# Substitutions in a minibinder against a Flavobacterium NERD domain-containing protein

The target was a NERD domain-containing protein from Flavobacterium.

Target sequence: MIQSLREAFPNIEANCLKTITDKHTFVFEAETVLFVSSKESWHLHIENKSNAEFYFIQNDDCVMKKVKGGQCDYVICNNQDVFFTEVKVAKGNQANHRKDAYSQLENTFKYYSKLIDFDPYSLNAVVCFPSKRRIVSASKSTKRKEFKDAYKLNLIESNYISFE

Starting binder sequence: SDEARRERKEKYRPLYELLQALLAGGDREAAKARFRRDLAELLDSFPEPPSDDELERFFRGVRVIIGQSDPDVPVMEAAATARAAALRAQ

Computed backbone of the complex, before any changes:
Amino acid sequence: MIQSLREAFPNIEANCLKTITDKHTFVFEAETVLFVSSKESWHLHIENKSNAEFYFIQNDDCVMKKVKGGQCDYVICNNQDVFFTEVKVAKGNQANHRKDAYSQLENTFKYYSKLIDFDPYSLNAVVCFPSKRRIVSASKSTKRKEFKDAYKLNLIESNYISFE
Amino acid sequence: SDEARRERKEKYRPLYELLQALLAGGDREAAKARFRRDLAELLDSFPEPPSDDELERFFRGVRVIIGQSDPDVPVMEAAATARAAALRAQ
């Protein structure tokens, strides 16, 4: 994965990518990513069970800077699993926020897939609505089948991502 | 629109860089003092002062870093909001 990212985006490590080995990472989306403690308000929890390296990529306004169309917030990955991730922090009208998130996730995946062969990887598209409880569910949207059939993307609603 | 959102993010990126500096700060009271000074200077530097909505977004991050119950945060938010409004009125 990391070699494919370097070839696709030569400046990614200097600007948009963080390599993490921590067991737990807590993310707060504030127009920039904040890595916070579990005791603070957080939006997304990443559990890295083996402490192996995983990559946290700021995609929106970083990798895809000046790229037209929707951009998801993050790409979070290791050598097996990829999570295209959009955090929706606004309250109200979740249906419109889901629709926007699906467009952002789809456009981001299409952009990356022009440059990276994702066939070796398990692919996930994550819509994150912040919650005090851990939430992981397959999307109930008709988009779930479309994403799986067209892109092999597992469309999920979750505030939790795990790496074995 | 995605273009308008990206233009807003680029225009006010220095605010969110200040959040990162606050998060990285060592001693809490020293970090807050530097933050107050730097924010005041930054607000004066924008060609277009940030809107109330932009400041509300920004202060969500400040509350996470400093603490939801810290009494200094509402004071800083009110001061920043008032300063931006005064600058818009000039």
């Amino acid at each position: 994965m990391i070699q494919s990212l370097r070839e696709a985006f030569p400046n990614i490590e200097a600007n948009c990518l963080k390599t993490i080995t921590d067991k737990h990472t807590f993310v707060f989306e504030a127009e920039t990513v904040l890595f916070v403690s579990s005791k603070e308000s957080w939006h997304l929890h990443i559990e890295n069970k083996s402490n192996a390296e995983f990559y946290f990529i700021q995609n929106d306004d970083c990798v895809m800077k000046k790229v037209k169309g929707g951009q998801c917030d993050y790409v979070i990955c290791n050598n097996q699993d990829v999570f295209f991730t959009e955090v929706k922090v606004a309250k109200g009208n979740q249906a419109n926020h889901r629709k926007d998130a699906y467009s952002q996730l789809e456009n981001t995946f299409k952009y990356y897939s022009k440059l990276i062969d994702f066939d070796p990887y398990s692919l996930n598209a994550v819509v994150c609505f912040p919650s005090k409880r851990r939430i992981v569910s397959a999307s109930k949207s008709t988009k779930r089948k479309e994403f799986k059939d067209a892109y092999k993307l597992n469309l999920i609603e979750s505030n939790y991502i795990s790496f074995e | 629109s995605d273009e308008a959102r990206r233009e807003r993010k680029e225009k006010y990126r220095p605010l969110y860089e200040l959040l990162q500096a606050l998060l990285a700060g060592g001693d809490r009271e020293a970090a807050k003092a530097r933050f107050r000074r730097d924010l005041a200077e930054l607000l004066d530097s924008f060609p277009e002062p940030p809107s109330d909505d932009e400041l509300e977004r920004f202060f969500r991050g400040v509350r996470v870093i400093i603490g939801q119950s810290d009494p200094d945060v509402p004071v800083m938010e009110a001061a920043a909001t008032a300063r931006a409004a005064a600058l818009r009125a000039q």

All structures and changes in binding described here came from prediction, not measurement.

## Design 1: R57Q

Once R57Q was introduced, binding was expected to decrease relative to the starting design, which remained the running best. In binder helix 3, both arginine and glutamine only grazed target E31. The contacts did not explain the drop, though a positive charge near that acid may have helped from a distance.

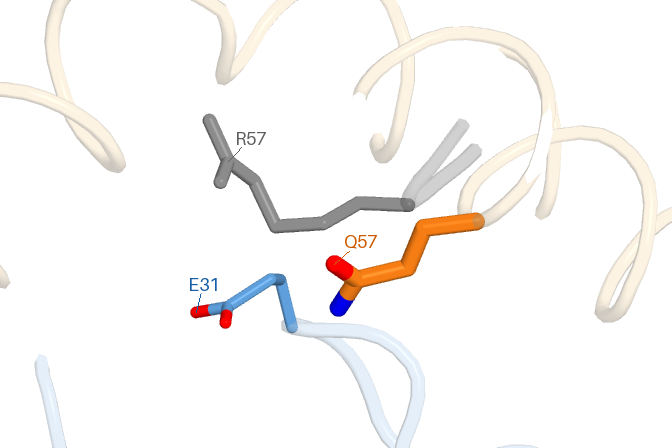
R57Q is shown with the old side chain in gray, the new one in orange and target E31 in blue. Dashes in these pictures mark polar contacts in a single prediction; only those that persist from model to model count as bonds in the text.

## Design 2: R13L

Where R13L was made, predicted affinity slipped. R13, in binder helix 1, had formed a salt bridge with target D61 while lying near the like charge of target K65. Leucine kept no lasting contact. New contacts elsewhere, with target G69, Q71 and D61, apparently did not make up for the lost bridge.

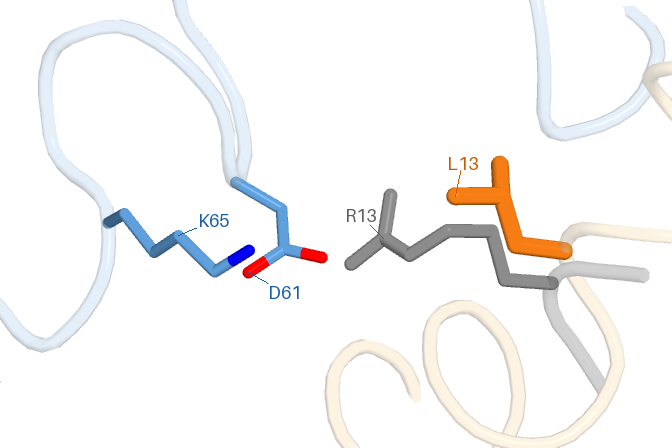
R13L is shown with target D61 and K65.

## Design 3: L19V

With L19V, the binder was expected to bind far less tightly. L19, in helix 1, had rested against target L34, and the variant could not be placed reliably on the target. Valine is also hydrophobic, but its shorter reach and poorer fit to a helix may have undermined that packing.

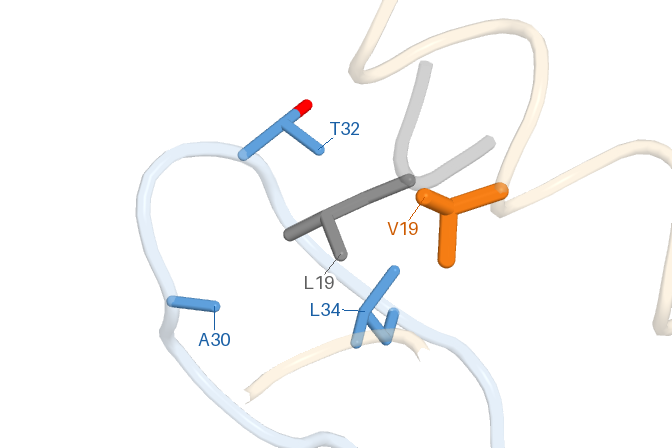
L19V is shown with target A30, T32 and L34.

## Design 4: R60G+G61W

R60G+G61W left the binder about as sticky toward the target in the prediction, and was not kept. In helix 3, glycine gave up R60's faint contact with target F28, while tryptophan settled against target F28 and A30. The binder shifted, gaining contacts that included a hydrogen bond to the target's F35 backbone, but losing those to target G69 and G70 and the bridge from binder R13 to target D61. Gains and losses may have cancelled.

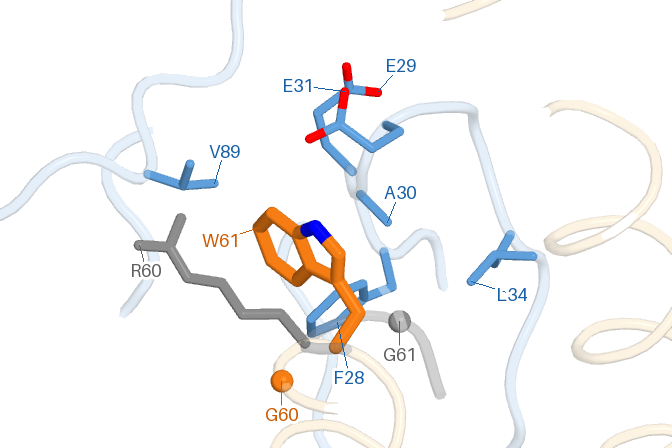
R60G+G61W is shown with target F28, E29, A30, E31, L34 and V89.

## Design 5: L19R

Once L19R was introduced, binding was expected to fall far below that of the running best. No dependable binding position emerged. Arginine put a charge where leucine had met target L34, probably a poor match for that nonpolar surface.

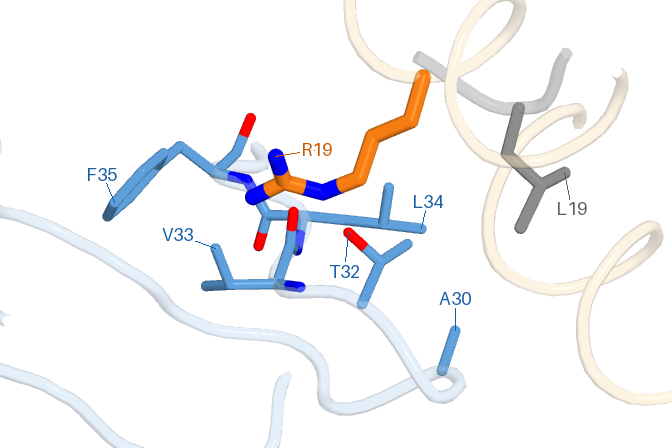
L19R is overlaid on the earlier design's pose, with target A30, T32, V33, L34 and F35.

## Design 6: L23V

Where L23V was made, predicted affinity dropped steeply. Binder L23, a helical turn beyond L19, had also leaned on target L34. With valine, the binder's placement became uncertain, suggesting that leucine's length or shape mattered here too.

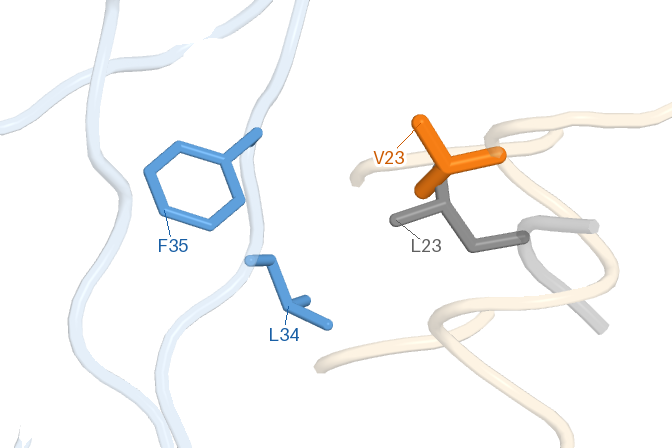
L23V is shown with target L34 and F35.

## Design 7: Y16H+L19M+G61M

With Y16H+L19M+G61M, the binder was expected to bind much less tightly. In helix 1, Y16 had covered target A30, E31 and T32, and L19 had met target L34. In helix 3, G61 had skimmed target F28, A30 and L34. Reshaping this whole patch left no trustworthy pose, and no single substitution could be blamed.

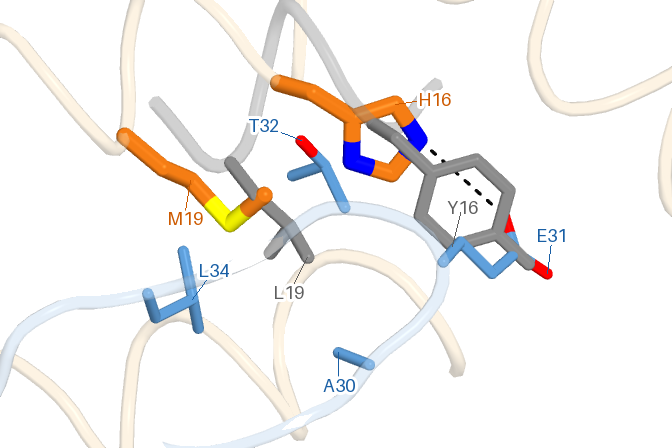
Y16H+L19M is shown with target A30, E31, T32 and L34.

## Design 8: E3D+L19K

E3D+L19K was predicted to render the binder far less sticky toward the target, and its position was unresolved. Binder E3, early in helix 1, had held no stable contact. The likelier cause was therefore a charged lysine beside target L34, echoing L19R, although this design did not separate the two substitutions.

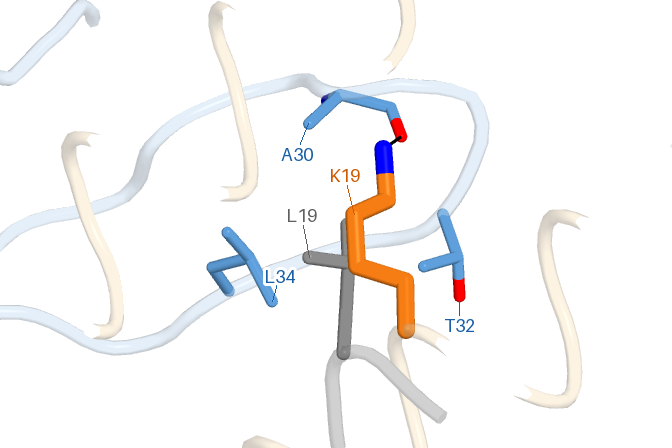
L19K is shown with target A30, T32 and L34.

## Design 9: R13P+L19N

Once R13P+L19N was introduced, binding was expected to decrease sharply relative to the running best. Proline removed the arginine that had bridged to target D61 and may have distorted helix 1, while asparagine replaced a nonpolar partner of target L34 with a polar one. Either could explain why no reliable complex emerged.

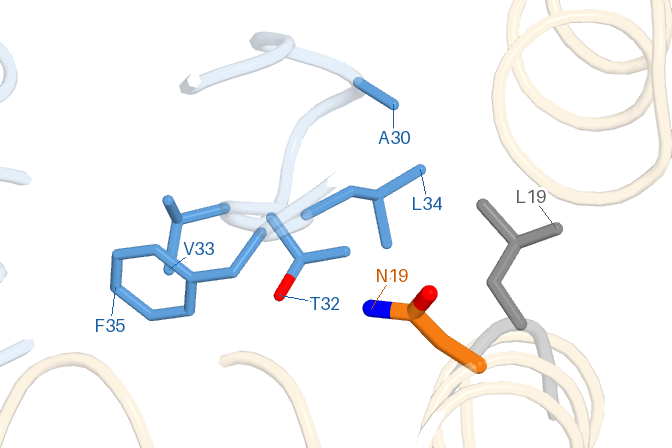
L19N is overlaid on the earlier design's pose, with target A30, T32, V33, L34 and F35.

## Design 10: E3R+Q20E+V64A

Where E3R+Q20E+V64A was made, predicted affinity slipped, and the pose was uncertain. Binder E3 had lacked a steady partner, but Q20 in helix 1 had hydrogen-bonded to target T32 and the V33 backbone, and V64 in helix 3 had nestled against target F28 and V36. Glutamate lacks glutamine's hydrogen-bond donor and alanine fills less space than valine, so either might have contributed.

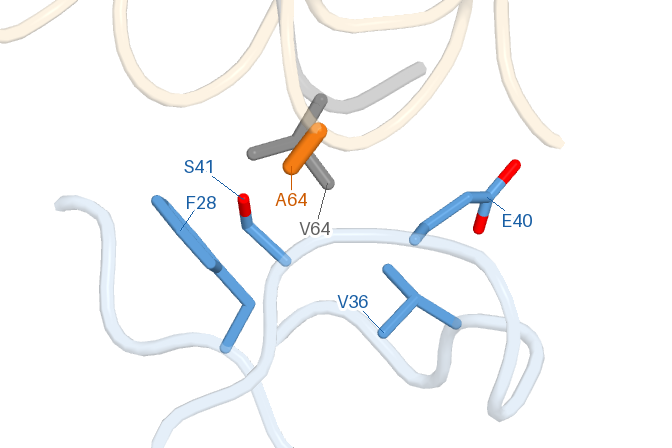
V64A is shown with target F28, V36, E40 and S41.

## Design 11: Q68E

With Q68E, the binder was expected to bind more tightly, and this design became the running best. Q68, in a binder loop, had only brushed target S41, and glutamate made no persistent contact. Direct contacts thus did not explain the gain.

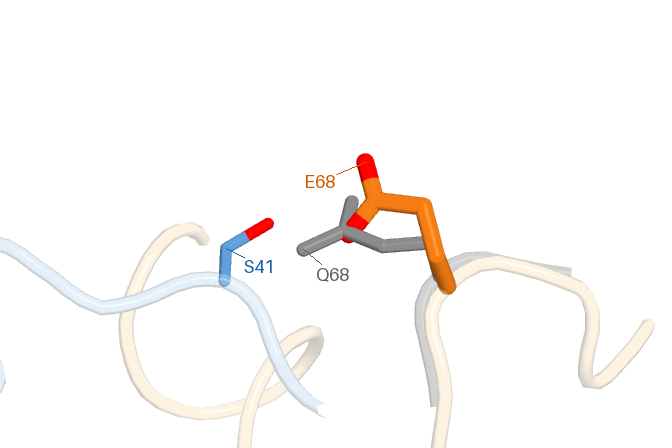
Q68E is shown with target S41.

## Design 12: K9R+R60E

Added to Q68E, K9R+R60E was predicted to make the binder much less sticky toward the target. K9, in helix 1, had touched target E31 and bridged to target D60. Arginine instead hydrogen-bonded to the E31 backbone and bridged to target D61, while binder E60 pressed against target F28.

The binder shifted, its R5 gaining bridges to target E29 and D73 as its R6 lost target G69 and its Y16 lost target A30. An acid against an aromatic ring may have been costly, but neither substitution was tested alone.

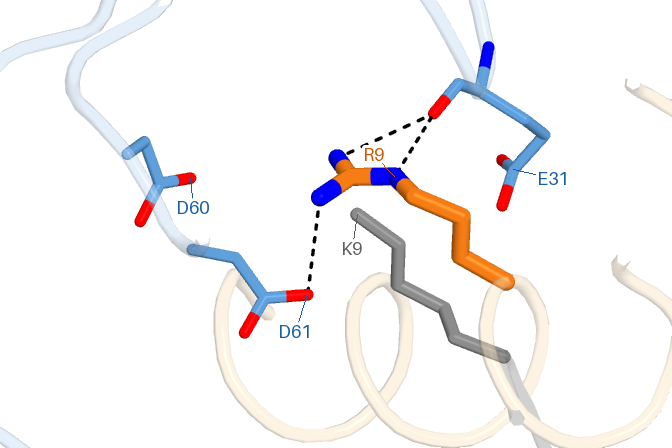
K9R is shown with target E31, D60 and D61, with the old binder overlaid on the new pose.

## Design 13: R6P+R57V+I65L

Once R6P+R57V+I65L was introduced, binding was expected to decrease greatly relative to the running best, and the binder adopted a different pose. In helix 1, R6's hydrogen bond to the target's G69 backbone gave way to proline lying against target D61. In helix 3, position 57 still only grazed target E31, while position 65 moved from target L34 to F28. Helix strain from proline and lost L34 packing were both plausible causes.

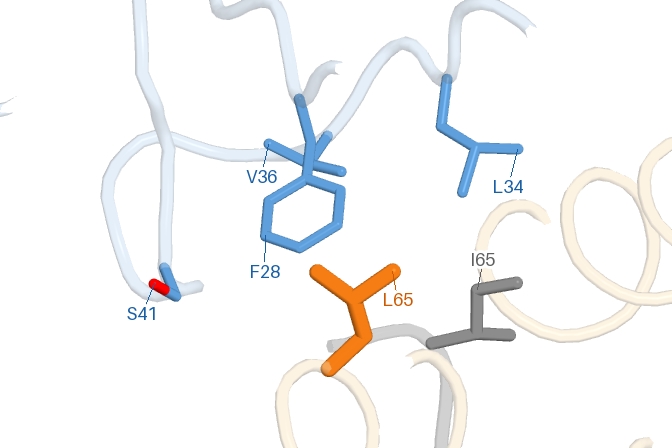
I65L is shown with target F28, L34, V36 and S41.

## Design 14: R8L+L23F

Where R8L+L23F was made, predicted affinity plunged, leaving no convincing placement. In helix 1, R8L removed the charge that had paired with target E31, and L23F introduced a bulky ring where leucine had fitted against target L34. Lost attraction, crowding or both may have been responsible.

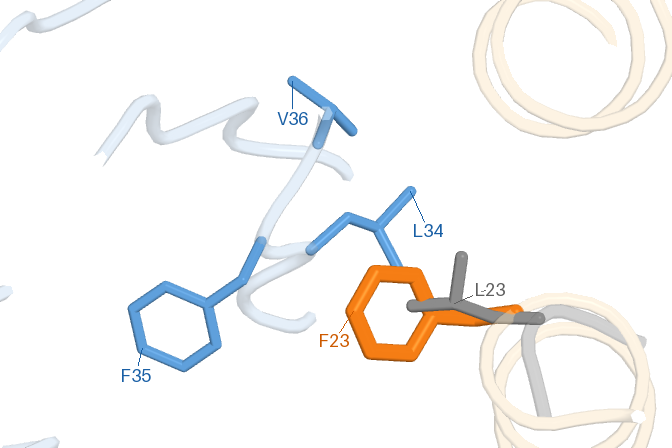
L23F is overlaid on the earlier design's pose, with target L34, F35 and V36.

## Design 15: K9R+S69D+V75E

With K9R+S69D+V75E, the binder was expected to bind more tightly, and all three joined Q68E in the running best. Binder position 9 again traded target D60 for D61 and hydrogen-bonded to the target's E31 backbone, this time keeping its packing against E31. Binder positions 69, in a loop, and 75, in helix 4, had no stable contact before or after.

As the pose shifted, binder R5 switched its bridge from target D60 to E31, which binder R8 released. Binder R6 left target G69 for K65, and binder Y12 reached target E31. Since K9R had also appeared in design 12, its value may have depended on its companions, and it could not take sole credit.

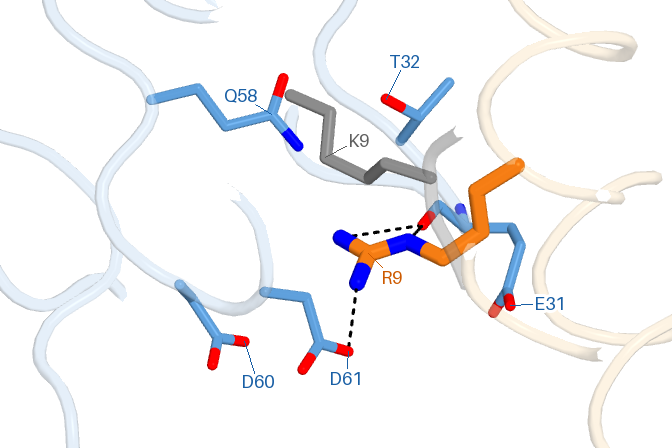
K9R is shown with target E31, T32, Q58, D60 and D61, with the old binder overlaid on the new pose.

## Design 16: Y16I+A86E

Y16I+A86E was predicted to render the binder stickier toward the target, and both substitutions were kept. In helix 1, Y16 had lain against target T32 and L34, whereas isoleucine met only L34. Binder R9 and Y12 now reached T32, and binder V64 reached target S41. The smaller hydrophobic side chain may have let its neighbours settle closer. Position 86, in helix 4, made no lasting contact either way, but a contribution could not be excluded.

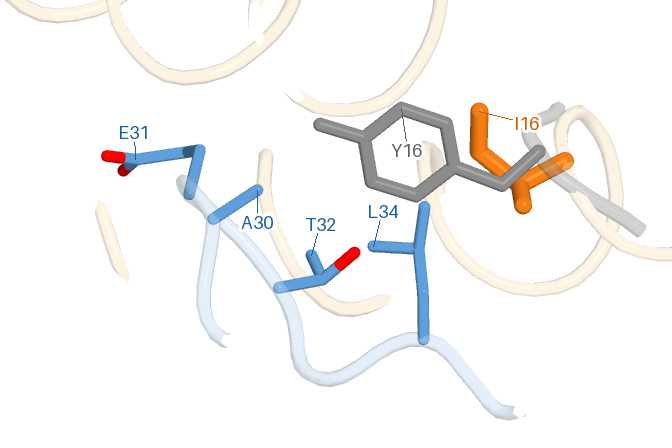
Y16I is shown with target A30, E31, T32 and L34.

## K9R+Y16I+Q68E+S69D+V75E+A86E

Design 16 was the overall best, with a confidently modelled interface and far better predicted binding than the start.

Final binder sequence: SDEARRERREKYRPLIELLQALLAGGDREAAKARFRRDLAELLDSFPEPPSDDELERFFRGVRVIIGEDDPDVPEMEAAATARAAELRAQ

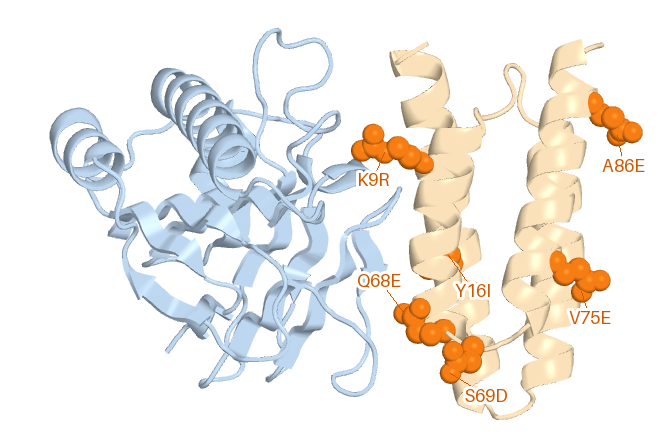
The final complex is shown with the target in pale blue, the binder in pale orange and the side chains that differ from the start as orange spheres.

## What the predictions favored

The predictions favored positive side chains facing the target's acidic loop residues. In the final design, binder R5 and R57 bridged to target E31, and binder R6 and R9 to target D61, while the acidic binder E3 paired with target K66. Binder Y12 laid its ring against target E31 and T32, and binder Q20 offered an amide to the target's F35 backbone.

The target's nonpolar strand residues were suited by medium-sized aliphatic partners: binder I16 and I65 for target L34, and binder V64 for target F28. Leucine was also favored at binder positions 19 and 23. Neither was among the final design's main contacts, yet every design that replaced one was predicted to bind far more weakly. Acids at binder positions 68, 69, 75 and 86 accompanied the gains, for reasons the contacts did not reveal.

The predictions argued against shortening either leucine, putting a charge at position 19, or neutralizing binder R13 or R57. More tentatively, because these came only in combinations, they disfavored proline in helix 1, a bulky ring at position 23 and an acid facing target F28.